# Fitting a minibinder to cysteine dioxygenase

This site on cysteine dioxygenase posed a problem of mixed chemistry. Nonpolar side chains lay among charged groups and exposed backbone, so a binder had to cover greasy surface while compensating any polar groups that it stripped of water. The starting design, a 68-residue minibinder, approached the site with four strands and a C-terminal tail.

Target sequence: MHERVLAWLSRRVAETRSPDVVIGGVESPYLLRWWLIPRNPVCNLYLHLFLRSDDDRALHDHPWWNVSWLLKGAYTEHTIAAGGVHMRTVREAGAVKARRAGTAHRIELHAGPCWTLFVTGPRLRDWGFHCPQGWRHWRDFTNPLDGGRTVGRGCADDDRGGAASPTGAGHDH

Starting binder sequence: QKYKVRIIPIDIDGDGKPDLLIVLIKDVDDPDGRYTVIRFRIDYDDGNVKLTLVDERTVRNDDHDDWV

Predicted starting complex, target first:
């Protein structure tokens, strides 16, 4: 099934036009995105090509719930379980995963690129990164000059006296 | 000229030969951080390689897209 879906999407989309977005920029492209339907505030459908793993400095969450169908390739998904335990789950082509917006993760590719079909819901929150000091808004972690496509400061602290949370599993005040 | 170029060959059908070529071009001094995406289809015939321009577009860095 997933192989035939990728073949069909390739002929209709990836082989016919450029990606609509290149996440990671020219310096370090990490994700190619094609919009499969017009962008809208309710539900979006993307074809993705992961070229490399997520940055390993922190897990991130999302502004919307999402469903990912792995069409080709394999990766390890990193998540945080109860008690702050770091979990690693191998996912292979054919796998489907639904995530709540607040679920923190990062994706580590195995040998090659990964193709996914990706569904999102409405944008209902801001998203960010789960640093050792606490949750960090994407604007503070990423490069604001490119709209968050590359890493900026990351988890680095520019204030020694800051009251950053010591936990990696949640957000503190 | 202060350009960075990235060339991404993509093998969609898994036959070991790329069938797409994505070229990214950025003027590193552009204050808006814009970059150009160029796509070619790669065709193979009897030891020759043919590149066909599919499209070209400019992406602006003031557009925001979320990580996945």

All structures and binding effects described here, however plausible, were computed rather than measured. Each variant was made from the running best and compared with it.

## The third strand and the tail

The first mutation, Y35W, altered the binder's third strand, where tyrosine lay against target V22 and V26 and hydrogen-bonded to the V22 backbone. The variant ranked lower than the starting design and was dropped. It could not be placed reliably on the target, so its contacts were unknown. Loss of the hydroxyl or the bulk of the indole may have been responsible.

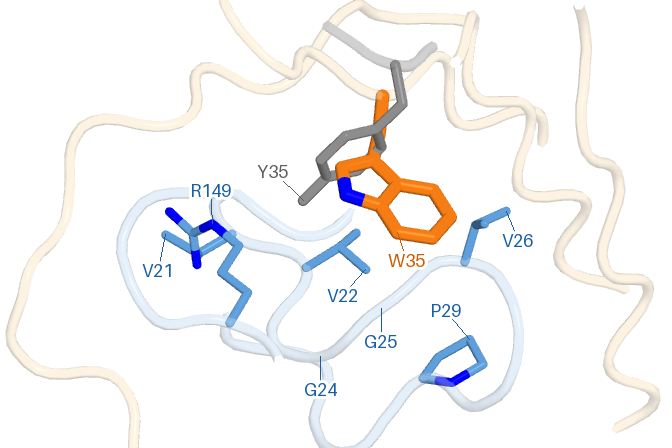
Y35W is shown near target V21, V22, V26 and P29, with the old side chain gray, the new one orange and target residues blue. In every panel, a dashed line is a polar contact in that particular model; some don't hold up in repeat predictions, and the text doesn't count them.

V68L enlarged the binder's terminal valine, which touched target L31, H48, F50 and F118 while its backbone hydrogen-bonded to H60 and H105. The predicted effect was negative, and valine stayed. No trustworthy binding geometry emerged, leaving only the conjecture that a longer side chain fitted these surroundings poorly.

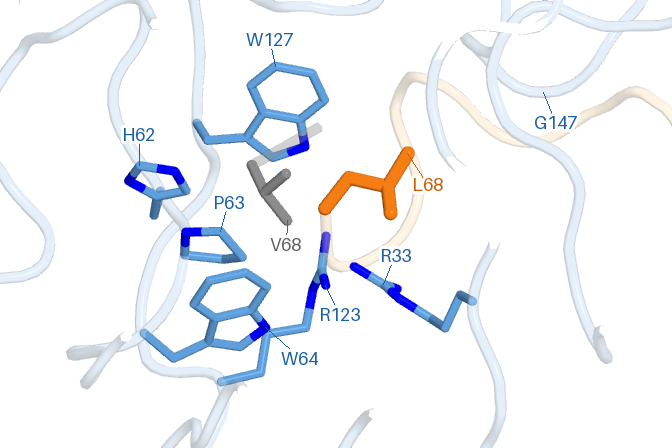
V68L is laid onto the earlier design's pose, near target R33, H62, P63, W64 and W127.

Earlier in the tail, H64D replaced a histidine that rested on target W138. This mutation was computed to be favorable and entered the running best. The aspartate formed salt bridges with target R33 and R39 and hydrogen bonds with W35 and Y46, and its backbone also bonded to R33. A carboxylate probably suited this cluster of positive charges and hydrogen-bond donors better than a largely neutral histidine did.

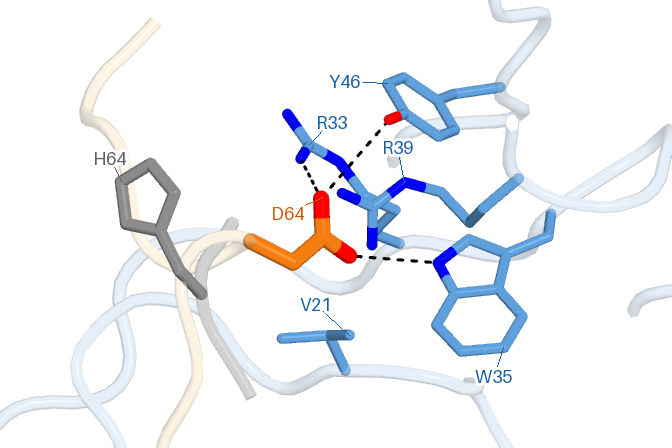
H64D appears with target R33, W35, R39 and Y46, with the old binder laid onto the new pose.

R39L changed the binder's own R39, on the third strand. In the running best, this arginine touched target T16 and R17 and hydrogen-bonded to the backbone of E15, T16 and R17. The variant ranked far higher and was carried forward. Leucine gave up those bonds and settled against target E15, R17 and S18, while binder V54 gained contact with target T16. A plausible explanation is that leucine covered the nonpolar portions of these residues without holding a positive charge beside target R17. Hydrogen bonds do not always repay the cost of taking a charged group out of water.

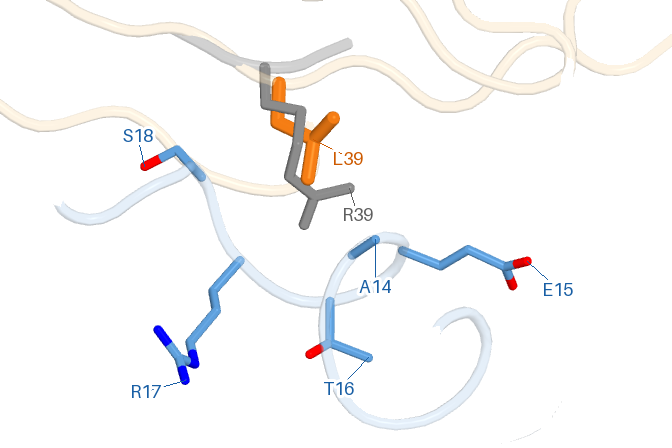
R39L is shown beside the target segment from A14 to S18.

D66Q removed a charge from the tail, where aspartate touched target P63, hydrogen-bonded to W127 and formed a salt bridge with R123. The mutation was predicted to be tolerated, without benefit, and was not kept. Glutamine lay against target I23 instead, and binder W67 gained contact with target T142 and V151. Either the salt bridge contributed little or the new packing offset its loss.

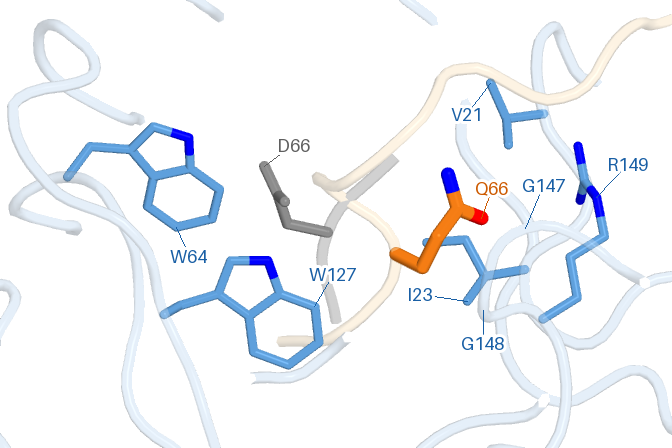
D66Q is drawn with target V21, I23, W64, W127 and R149.

## The first and fourth strands

On the binder's first strand, I10M replaced an isoleucine seated against target L49 and W115. The predicted effect was strongly negative, so isoleucine remained. Methionine reached the same partners, and the contacts did not explain so large a loss. One possibility is that the stiffer, β-branched isoleucine supported the strand and lost less freedom on binding.

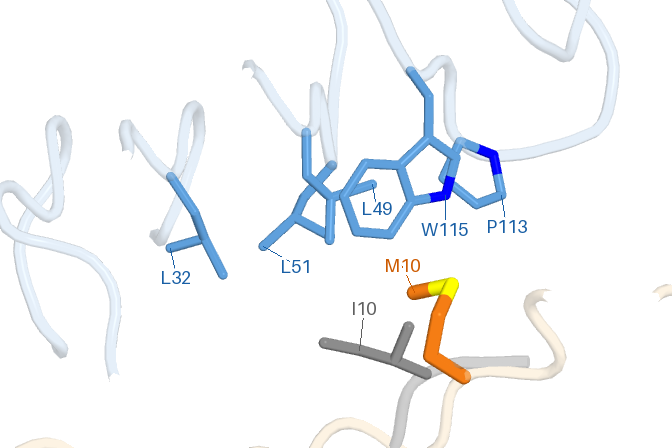
I10M appears among target L32, L49, L51 and W115.

R57K altered the fourth strand, where arginine touched target S18, hydrogen-bonded to the P19 backbone and formed a salt bridge with D20. By the model, this variant was more likely to bind, and it became the running best. Lysine preserved the salt bridge, lay against target S18 and P19, and bonded to the S18 backbone, although its charge came close to target R17. The smaller side chain may have fitted this stretch well enough to outweigh that repulsion.

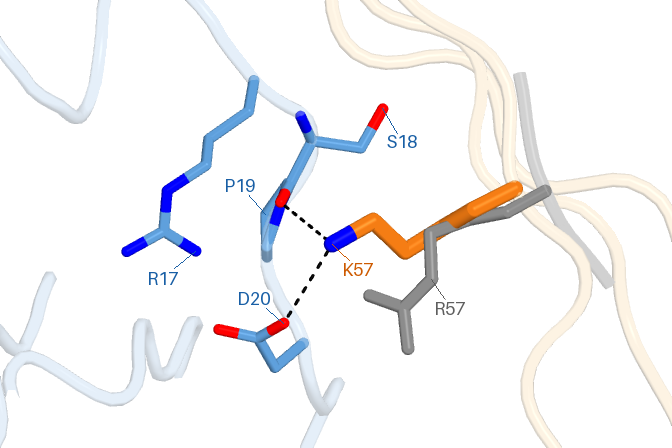
R57K is shown alongside target R17, S18, P19 and D20.

## The tail and the first two strands

D63P introduced proline at a tail position where aspartate had no lasting contact with the target. The ranking was essentially unchanged, and aspartate was retained. Proline found no steady partner either. Binder N61 lost its packing against target R149, and binder W67 against target D55, apparently at little cost.

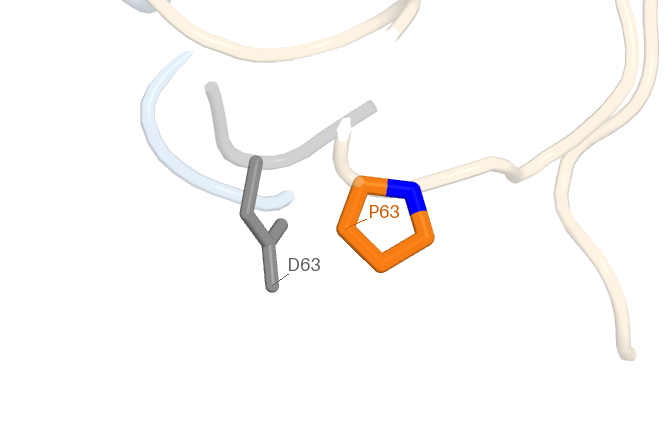
D63P is shown with the old binder laid onto the new pose and no target residue near enough to draw.

R6S shortened a first-strand arginine that lay across target V26 and P29 and hydrogen-bonded to the backbone of V26 and E27. The mutation was computed to be unfavorable and was discarded. Serine kept only the bond to V26, and target E27 exchanged its salt bridge with binder K26 for one with binder K4. Serine was probably too short to provide both packing and hydrogen bonding.

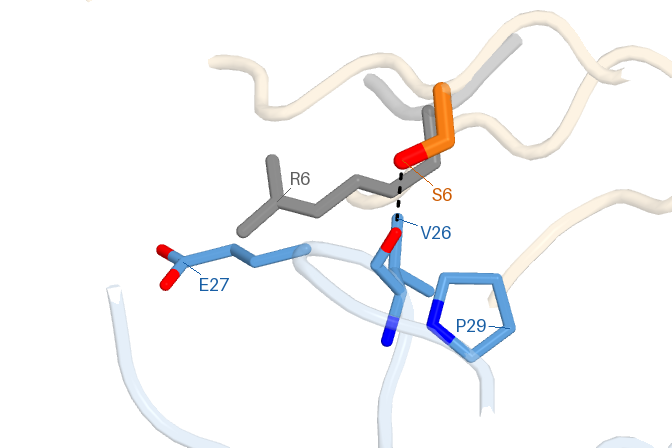
R6S is drawn beside target V26, E27 and P29.

In the tail, W67Y replaced a tryptophan that contacted target Y30, D55, H60, W127 and F129. The predicted effect was neutral, and the running best stood. Tyrosine retained all these partners except target D55 and added I23, suggesting that the full indole ring was unnecessary.

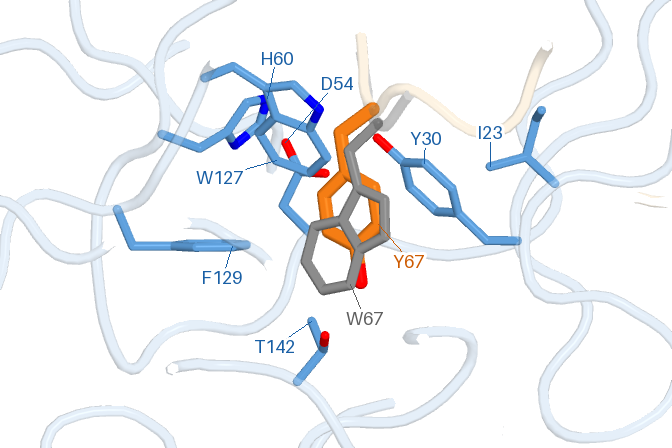
W67Y appears among target I23, Y30, H60, W127 and F129.

L20Y placed an aromatic ring on the second strand, where leucine touched target A14 and E15. This variant ranked about level with the running best and was not adopted. Tyrosine lost contact with A14 but both touched and hydrogen-bonded to E15. The new bond may have balanced the lost packing, which included that of binder I10 against target W115.

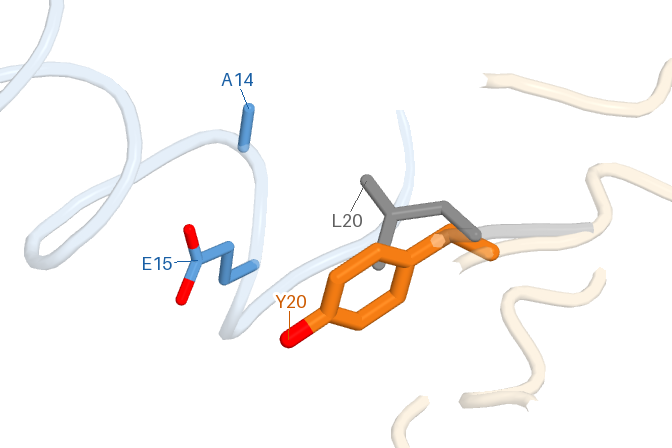
L20Y is shown next to target A14 and E15.

R6L returned to the binder arginine that covered target V26 and P29 and bonded to the backbone of V26 and E27. The mutation was predicted to be severely damaging, and arginine stayed. Leucine preserved the nonpolar contacts but made no hydrogen bonds. Elsewhere, binder I8 and I10 parted from target P29 and W115, respectively, and target E27 again switched its salt bridge from binder K26 to K4. The arginine's hydrogen bonds may therefore have helped to seat the whole first strand.

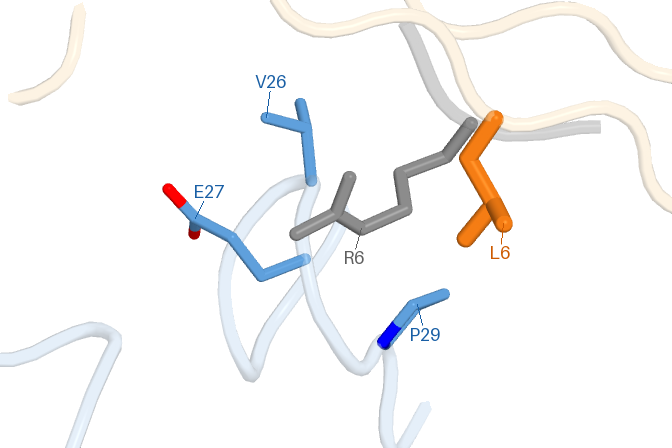
R6L is pictured with target V26, E27 and P29.

L20F substituted phenylalanine for the second-strand leucine that rested on target A14 and E15. The model judged this variant less likely to bind, and it was set aside. Like tyrosine, phenylalanine touched E15 and lost A14, but it had no hydroxyl to offer. The comparison suggested that a ring here carried a cost that tyrosine's hydrogen bond could recover.

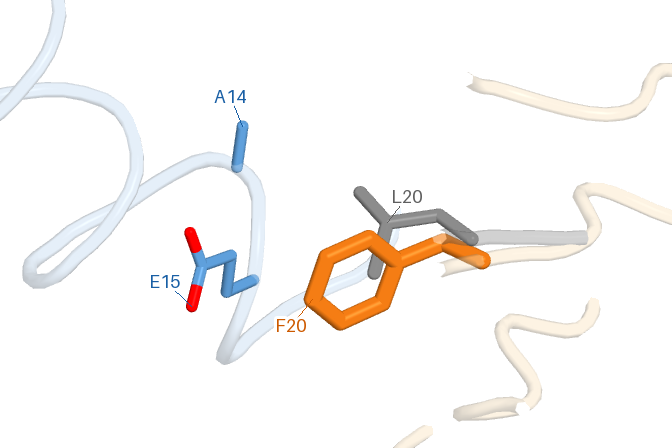
L20F is drawn next to target A14 and E15.

W67R put a charged side chain in place of the tail tryptophan lying among target Y30, D55, H60, W127 and F129. The change was predicted to be tolerated, but it brought no gain and was not kept. Arginine touched only target W127, and binder D66 lost its contacts with that residue. The contacts did not explain why so much packing was dispensable, though this position may have contributed less than its many neighbors implied.

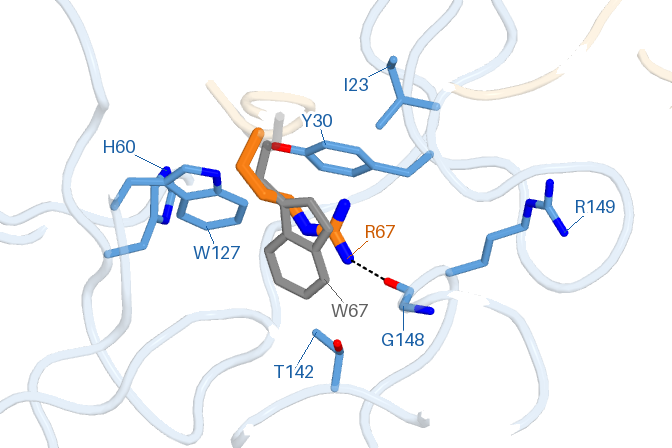
W67R is shown with target I23, Y30, H60, W127 and R149.

## Strand contacts with the target backbone

K57N replaced the fourth-strand lysine, which touched target S18 and P19, bonded to the S18 backbone and paired with D20. The computed ranking hardly moved, so lysine remained. Asparagine hydrogen-bonded to target S18, as did binder D55, while both the salt bridge to target D20 and the like-charge approach to R17 disappeared. These electrostatic changes may have roughly cancelled.

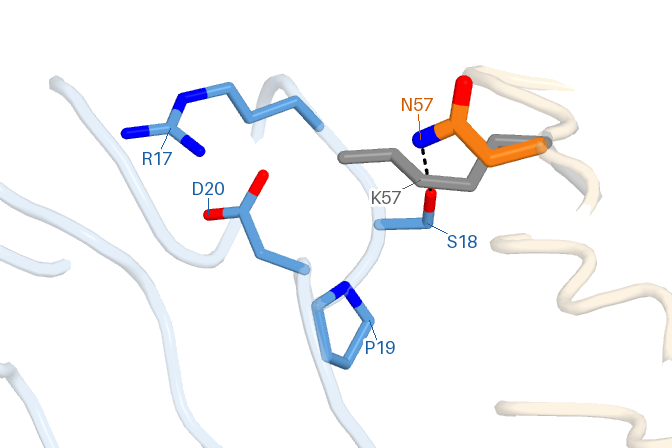
K57N appears beside target R17, S18, P19 and D20.

R6Y exchanged the first-strand arginine, with its packing against target V26 and P29 and its bonds to the V26 and E27 backbone, for tyrosine. The variant ranked far lower and was rejected. The ring lay against target V26 and E27 without hydrogen-bonding, binder I10 lost target W115, and binder K26 lost its salt bridge to target E27. Of the replacements at this position, only serine had kept a bond to the target backbone, and it had cost the least, suggesting that these bonds mattered more than bulk.

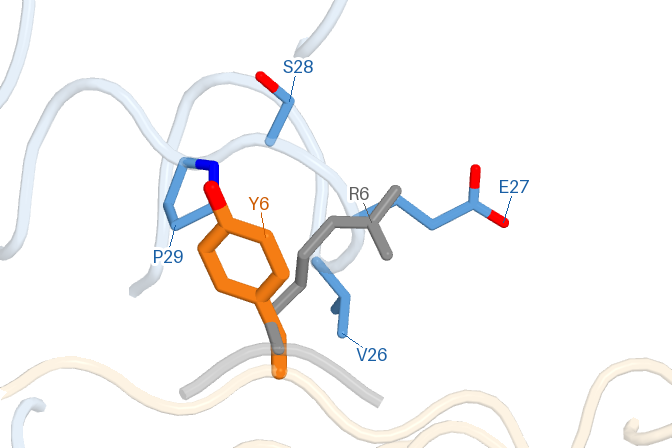
R6Y is drawn with target V26, E27, S28 and P29.

## The whole interface

The best design overall carried R39L+R57K+H64D and ranked far higher than the start, with a confidently predicted interface.

Final binder sequence: QKYKVRIIPIDIDGDGKPDLLIVLIKDVDDPDGRYTVILFRIDYDDGNVKLTLVDEKTVRNDDDDDWV

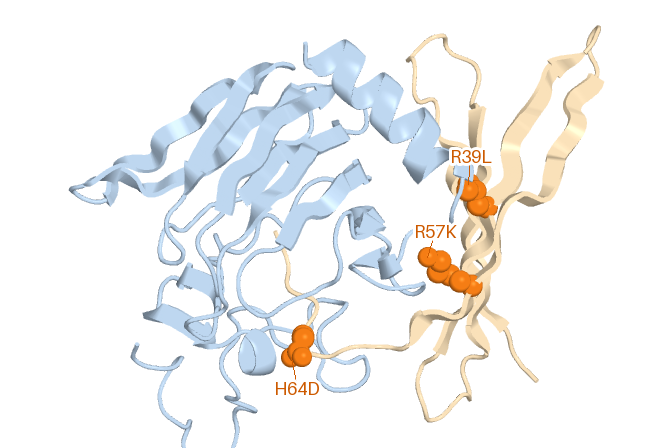
The final complex is shown with the target pale blue, the binder pale orange and the side chains changed by R39L+R57K+H64D as orange spheres.

Along the binder's strands, the predictions favored close nonpolar packing combined with selected hydrogen bonds to the target backbone. Position 6 did best with arginine, a long hydrogen-bond donor reaching target V26 and E27. Position 10 preferred isoleucine against target L49 and W115, and position 35 preferred tyrosine beside target V22. Along the target segment from A14 to D20, the model favored leucine at binder position 39, which gave the largest gain, and leucine or tyrosine at 20. At 57 it favored a polar side chain smaller than arginine that could bond to target S18.

In the tail, the predictions favored valine at 68 and aspartate at 64, although the aspartate's salt bridges were no longer steady contacts in the final complex, leaving the reason for its benefit uncertain. Binder positions 63, 66 and 67 accepted the mutations tried. The choices to avoid, by the model, were serine and especially leucine or tyrosine at 6, methionine at 10, phenylalanine at 20, tryptophan at 35, arginine at 39 and leucine at 68.